The target was translation initiation factor IF-3 from Chloroflexota.

Target sequence: MFKRVIYIYLLKDGEKPISTQTFRVNEMIRVPEVRLIGPGGENLGVVPIQEALRIARDAELDLVEVAPGATPPVCRVMDFGKFLYERAKKEREAKKAQTRIEVKEIRLRPKTNEHHRGFKTRDARRWLLEGNKVKVTVRFRGREITYPELALEDLREIAEELSDIATIEQAPVLEGKVMTMVLSPAKPGKKKGESQPKAASSTSETPAAEPQQQS

Starting binder sequence: SEEKLKKKSKLAVQIFRLFTRRLFKDGEELSKLAIQYMKAIVDQDKEKAEKFAEEFMEKLEKSIEEDPTPEGKEILEKIEKLLEKIEELFEQ

The predicted pose of the binder on its target:
Amino acid sequence: MFKRVIYIYLLKDGEKPISTQTFRVNEMIRVPEVRLIGPGGENLGVVPIQEALRIARDAELDLVEVAPGATPPVCRVMDFGKFLYERAKKEREAKKAQTRIEVKEIRLRPKTNEHHRGFKTRDARRWLLEGNKVKVTVRFRGREITYPELALEDLREIAEELSDIATIEQAPVLEGKVMTMVLSPAKPGKKKGESQPKAASSTSETPAAEPQQQS
Amino acid sequence: SEEKLKKKSKLAVQIFRLFTRRLFKDGEELSKLAIQYMKAIVDQDKEKAEKFAEEFMEKLEKSIEEDPTPEGKEILEKIEKLLEKIEELFEQ
Repeated sequence: MFKRVIYIYLLKDGEKPISTQTFRVNEMIRVPEVRLIGPGGENLGVVPIQEALRIARDAELDLVEVAPGATPPVCRVMDFGKFLYERAKKEREAKKAQTRIEVKEIRLRPKTNEHHRGFKTRDARRWLLEGNKVKVTVRFRGREITYPELALEDLREIAEELSDIATIEQAPVLEGKVMTMVLSPAKPGKKKGESQPKAASSTSETPAAEPQQQS
Repeated sequence: SEEKLKKKSKLAVQIFRLFTRRLFKDGEELSKLAIQYMKAIVDQDKEKAEKFAEEFMEKLEKSIEEDPTPEGKEILEKIEKLLEKIEELFEQ
């Protein structure tokens, strides 16, 4: 129970970037009573502010107001600097993961004319050069689903046009009325196609699996 | 670089310990600057870290001048040295 209470209060405020949050620490806290959470997450109940400050001082930690909107405000005993470091690090890692897995999408239909396809391929090239992945989707309407090979050919042509800077991460797959392919940036300075053996599995009974393990 | 980030962050945590465990005038403004400094360090943004360190030091010096104590002066010197160490790590 106590860990769930701390989780709710801390994570609610933890969704905001730390640079936009105001934290009152130690003597900056100007309320007469606080709900006090100990360093191990213990609920110490509602205590006078001076008692909360004493407990934090005796533990050689800080008293941090983590939920100022609660009645009374919720405070926790912790090392404020380490708390901020961990939050900032978590924010940076989340931002990097989003950037590294950011997938831009171009959307096509069967029989997209060359002019529109050219615009979308140009966008895909730019995004791949910036380090993003590109998801290419073809959506079928009505009876178009009876001729999926036309979309497959279009996707193969796009992958070939971009093969100088990209590799196929996911081959074209039809799910319902949408065919999807994913391209990822190729690493410079190496032949990228040799590590992509025709989508064959790596078993000894399937042809193409041999490229795989060398870095 | 991850090792250097950890070193810079540990030094920055020491800066927080020095100023949050003492009462200073304008402590809330100092805390805002220190938070921005920690974020700049974690983001490895040297230019922002220099900006916020300068602003933090300027405000801390003013706060200490308005209520001079031997403890305040000692804390100022310690924080200045920690900031210098962090700057050296950015230069590597």

All structures and binding outcomes described here were computed by a predictive model, not measured.

In trial 1, the replacement S9F in the binder's first helix was predicted to be beneficial. Serine had touched only target Y85, whereas phenylalanine also reached G81 and L84, probably covering more of this nonpolar helical surface. The pose shifted, and binder E2 and K6 gained contacts with target Y85. This design became the current lead.

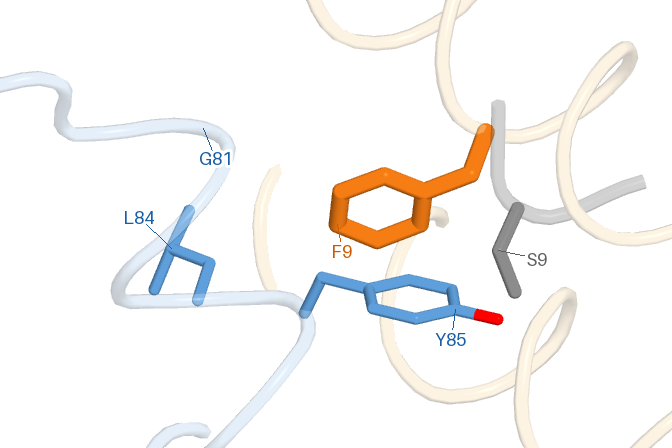
S9F is shown beside target G81, L84 and Y85, with the old side chain in gray, the new one in orange and target residues in blue. Here and below, any dashes link polar atoms that lie close in one sampled model; some don't hold up in repeat predictions, and the text doesn't count them.

Trial 2 combined F9R with Q36N and was far inferior by the score. Arginine kept contact with target Y85 but lost G81 and L84, while the shorter asparagine in the second helix no longer reached target S19. Placing a charge on a nonpolar patch was a plausible cause, although the effects of the two replacements could not be separated.

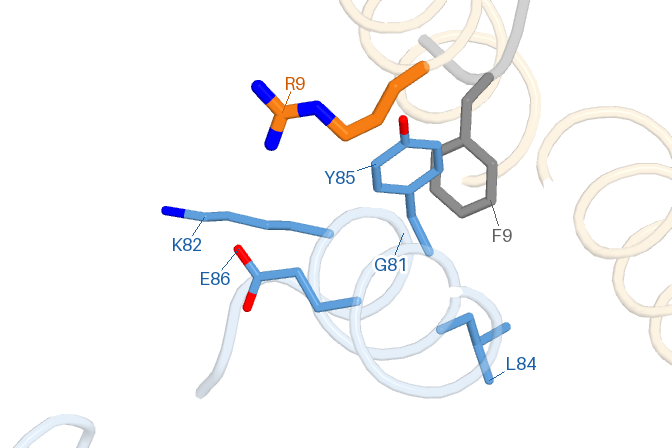
F9R is shown with target G81, K82, L84, Y85 and E86.

In trial 3, E28D in the second helix was predicted to be neutral. Aspartate preserved the salt bridge to target R24, added one to R30, and exchanged contact with M28 for T22. Losses at binder R21 and L23 may have offset the gains. The current lead was retained.

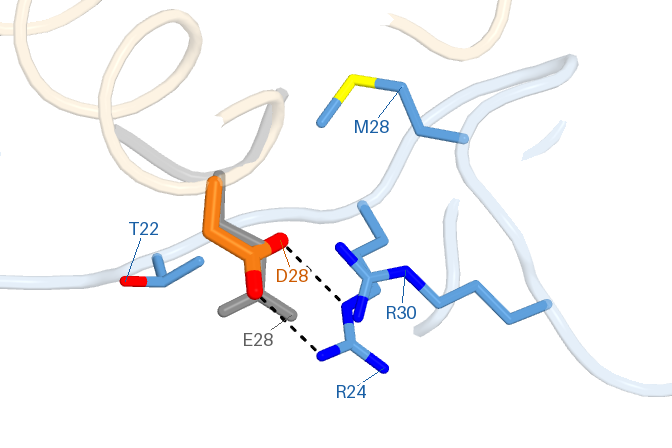
E28D is overlaid near target T22, R24, M28 and R30.

Trial 4 paired I35M with K39S, both in the second helix, and was expected to hurt binding considerably. Methionine kept target F23 and L84 but traded I18 for F80. Serine still touched target I18 but lost A88 and E91, which the long lysine had reached. Binder F9 also lost target G81. Either replacement could have loosened the fit.

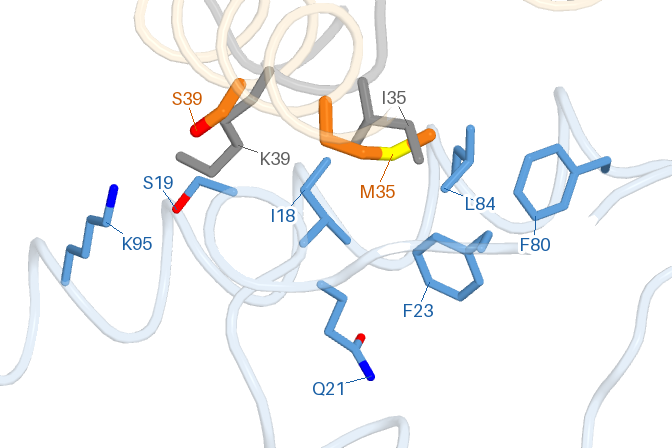
I35M and K39S are shown among target residues including I18, F23, F80 and L84.

E28A, in trial 5, was predicted to be strongly deleterious. Glutamate had paired with target R24 and rested against M28, interactions that a short, nonpolar alanine was poorly equipped to keep. The variant could not be placed reliably on the target, so the apparent need for a polar side chain here remained an inference.

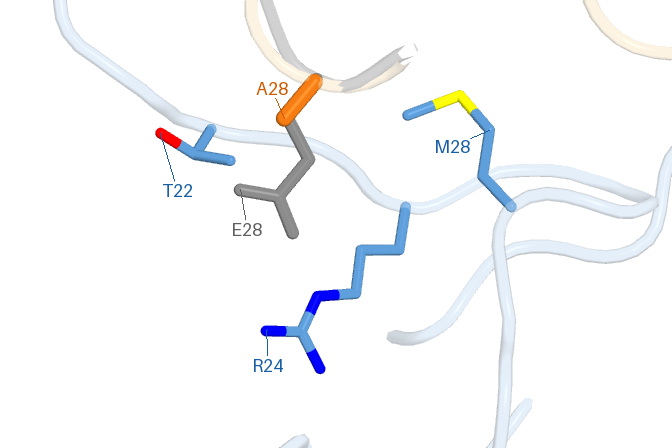
E28A is laid onto the earlier pose beside target T22, R24 and M28.

Trial 6 introduced R17Q and Q36S, which together were far inferior by the score. R17, in the first helix, had formed salt bridges with target D62 and D79, but uncharged glutamine only grazed D62. Serine likewise kept little of the contact with target S19. The lost charge pairing was a likely contributor, though neither replacement was tested alone.

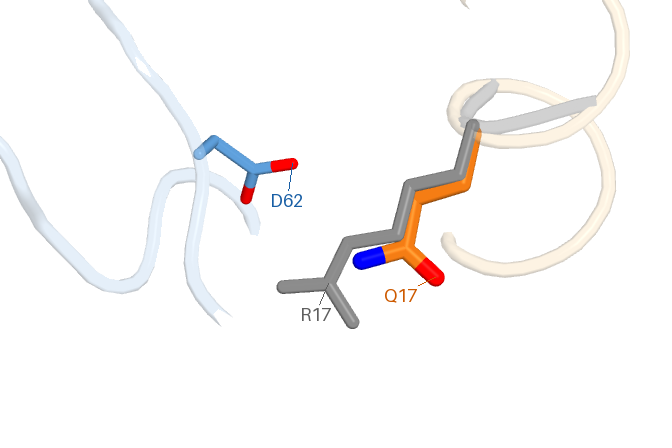
R17Q is overlaid beside target D62.

In trial 7, R17H with S31F was expected to hurt. Histidine made a hydrogen bond to target D62 in place of the salt bridges. In the second helix, phenylalanine extended serine's contact with target M28 to F23, V25 and F80, while binder I35 lost F23. Any benefit from the added nonpolar contact was apparently outweighed by the losses.

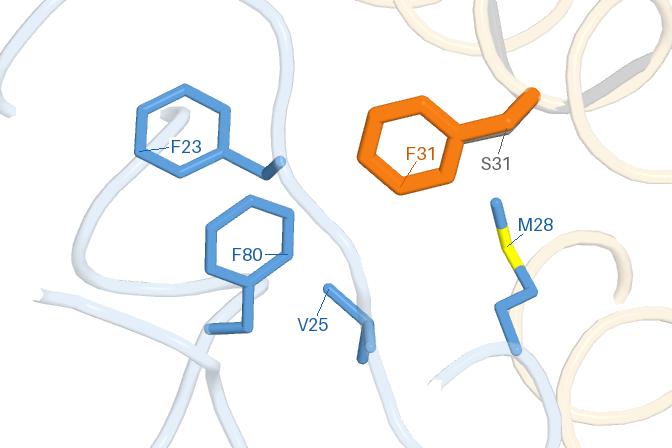
S31F is overlaid among target F23, V25, M28 and F80.

Trial 8 combined F16H with E28Q and was superior by the score. Histidine, in the first helix, lay against target V25 and F80 as phenylalanine had. Glutamine gave up target R24 and M28, instead touching T22 and hydrogen bonding to the backbone of F23. Neither replacement could be credited alone, but the result suggested that position 28 did not require a negative charge if it had another polar interaction. Both were carried forward in what was now the current lead.

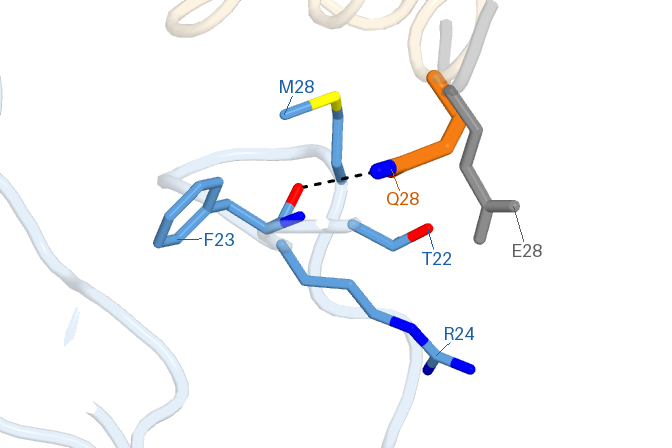
E28Q is shown with target T22, F23, R24 and M28.

In trial 9, R22H in the loop after the binder's first helix was expected to make little difference. Both arginine and histidine only brushed target E27, so there was probably little to lose. A few contacts appeared elsewhere, but the replacement was not retained.

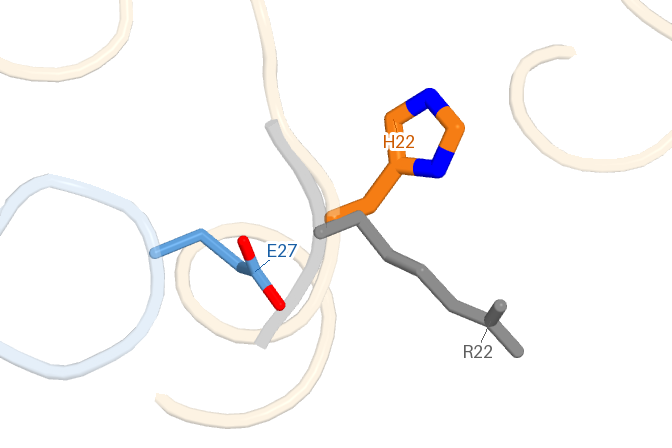
R22H is overlaid beside target E27.

Trial 10 joined R22H to D43F and was predicted to be neutral. Histidine again remained peripheral. Near the end of the second helix, aspartate had scarcely reached target R92, whereas phenylalanine lay along E91, R92 and K95. Because R22H alone had changed little, the ring seemed to add no net benefit, perhaps because these charged neighbors offered poor burial.

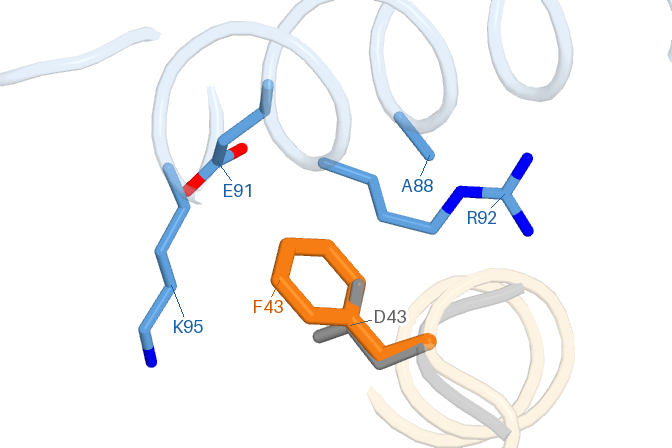
D43F is shown with target A88, E91, R92 and K95.

The replacement in trial 11, I35T, was inferior by the score. Isoleucine had occupied a hydrophobic cluster formed by target I18, F23, F80 and L84, of which threonine reached only L84. Binder Q28 also lost its hydrogen bond to the target backbone. The smaller, more polar side chain probably left the cluster underfilled.

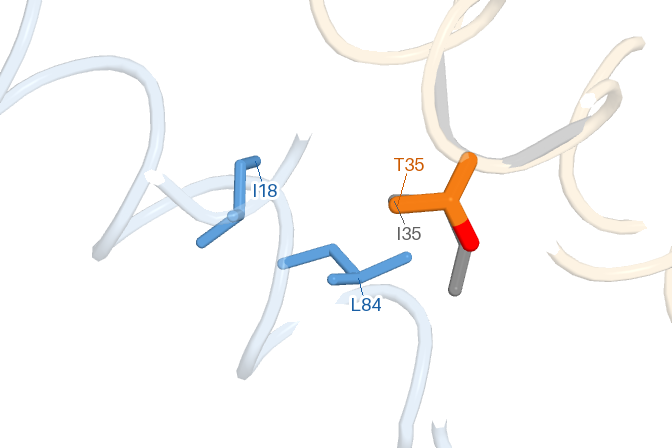
I35T is overlaid near target I18 and L84.

In trial 12, K39I was expected neither to help nor to hurt. Isoleucine kept target I18 and gained S19, but lost A88 and E91. Binder I35 and Q36 meanwhile gave up target I18 and S19, respectively. The lysine's charge therefore appeared dispensable, though the current lead was unchanged.

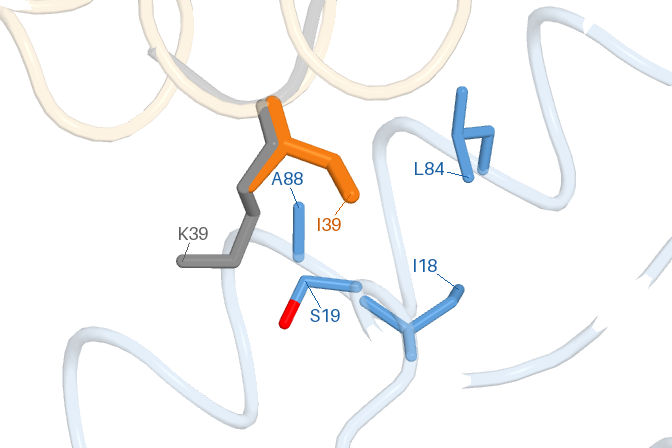
K39I is overlaid among target I18, S19, L84 and A88.

R22Y, in trial 13, was level with the current lead by the score. Tyrosine made only marginal contact with target E27, as arginine and histidine had, supporting the view that this loop position contributed little.

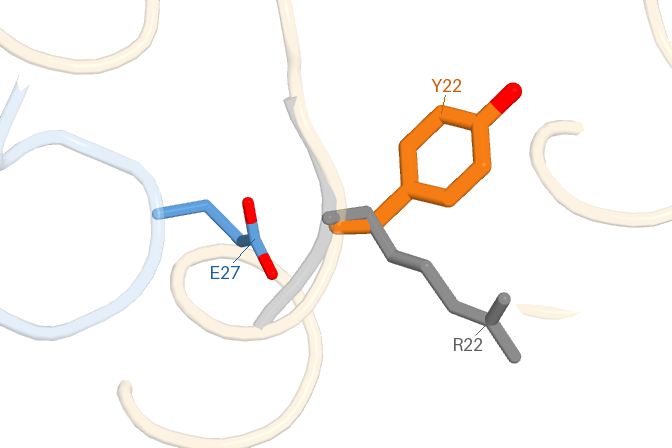
R22Y is shown beside target E27.

Trial 14 tested L5E, early in the first helix, and the prediction was neutral. Leucine's nonpolar contact with target Y85 gave way to a hydrogen bond with that residue and a salt bridge to R92. These may have been worth about as much as the contact they replaced, given the cost of removing water from a charged group.

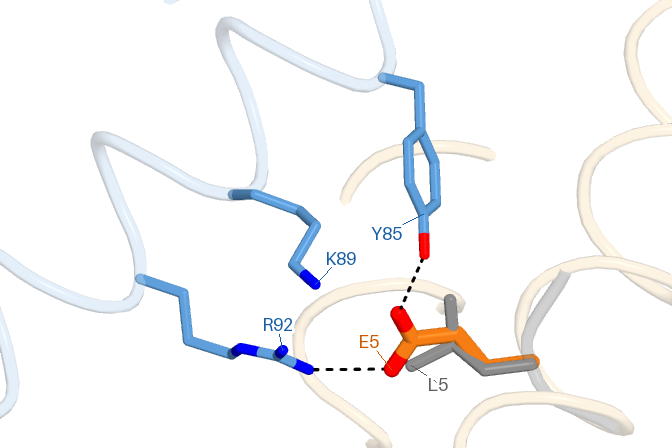
L5E is overlaid near target Y85, K89 and R92.

In trial 15, the loop replacement L23N was also predicted to be neutral. Leucine had leaned against target R30, and asparagine hydrogen bonded to it instead. Some contacts were lost along the second helix, but the position seemed to accept either chemistry.

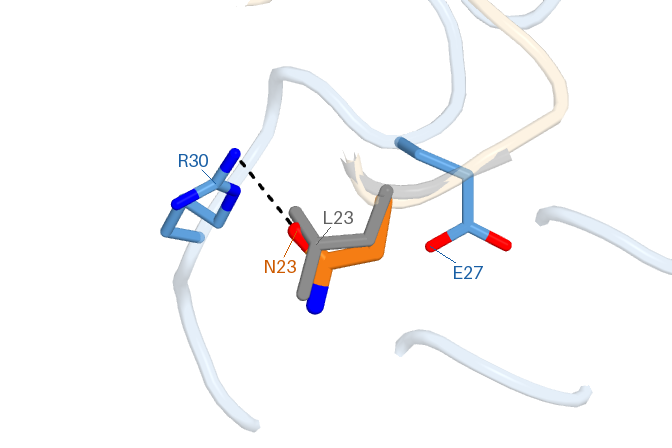
L23N is overlaid beside target E27 and R30.

In trial 16, R17D was expected to hurt binding severely. It removed the salt bridges to target D62 and D79 and put a negative charge close to D62. Binder R21 formed a salt bridge to target D62, but binder T20 and Q28 lost hydrogen bonds. Together with the glutamine and histidine variants, this single replacement suggested that the acidic patch favored a long, positive side chain at position 17.

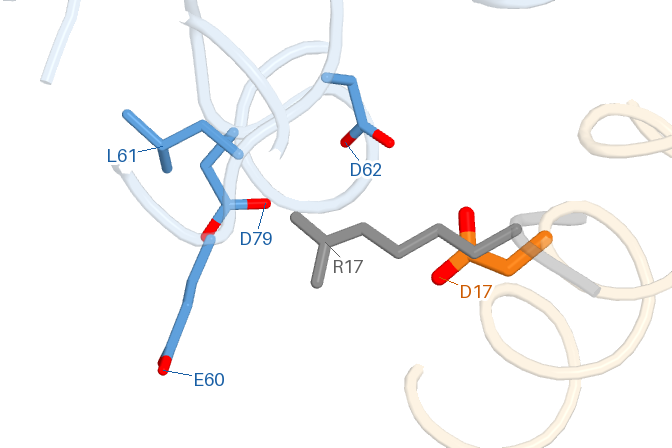
R17D is shown with target E60, L61, D62 and D79.

Trial 17 made the first-helix replacement V13L, which was predicted to be deleterious. Both side chains touched target G81, so the direct contact did not explain the result. The larger leucine may have nudged the binder: R17 lost some contact with target D62, and binder K48 came near the like-charged target K95, although polar contacts formed elsewhere.

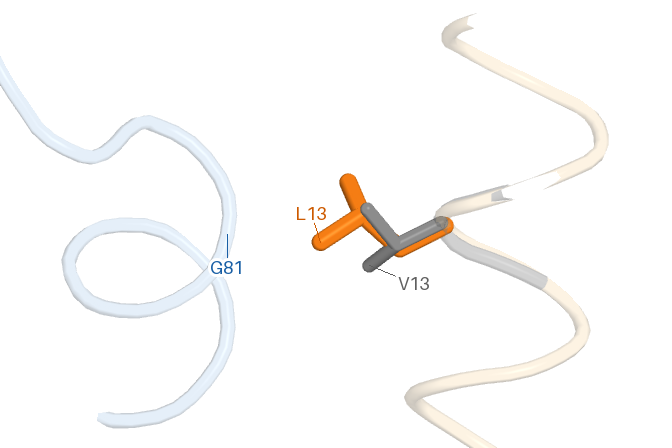
V13L is overlaid beside target G81.

In trial 18, E2Y at the start of the first helix was far inferior by the score. Glutamate had supplied a hydrogen bond to target Y85 and a salt bridge to K89. Uncharged tyrosine could not reproduce that salt bridge, but the model found no dependable arrangement for the complex, leaving the cause uncertain.

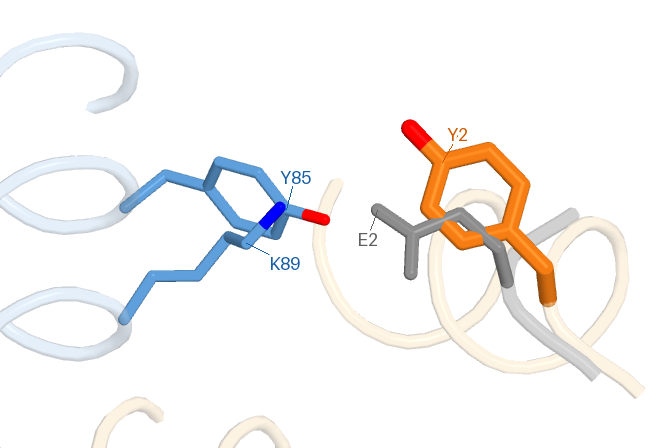
E2Y is laid onto the earlier pose beside target Y85 and K89.

The best design overall was that of trial 8, carrying S9F, F16H and E28Q. It was far superior to the starting binder by the score, and its interface was predicted with confidence.

Final binder sequence: SEEKLKKKFKLAVQIHRLFTRRLFKDGQELSKLAIQYMKAIVDQDKEKAEKFAEEFMEKLEKSIEEDPTPEGKEILEKIEKLLEKIEELFEQ

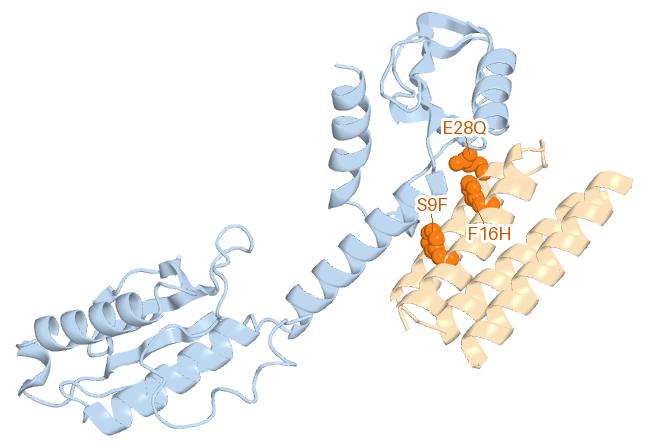
The final complex is shown with the target in pale blue, the binder in pale orange and the side chains that differ from the start as orange spheres.

The predictions favored a binder that covered the target's nonpolar surface and matched the charges around it. Binder position 9 favored an aromatic ring against target G81, L84 and Y85. Position 35 favored isoleucine among target I18, F23, F80 and L84, and position 13 favored the compact valine over leucine opposite target G81. The preferred charged residues were arginine at 17, facing target D62 and D79, and glutamate at 2, facing target Y85 and K89. Position 28 appeared to need a polar side chain able to engage the target loop around T22 to R24, and glutamine there did best, in combination with histidine at 16. Binder T20, M38 and V42 also contacted the target but were never varied.

Positions 5, 22, 23 and 43 tolerated the replacements tried, as did 39 when given isoleucine, and extra contacts alone did not ensure a better prediction. The single replacements to avoid were aspartate at 17, alanine at 28, threonine at 35, leucine at 13 and tyrosine at 2. On the weaker evidence of paired replacements, the predictions also disfavored arginine at 9, uncharged residues at 17, shorter side chains at 36, and methionine at 35 together with serine at 39.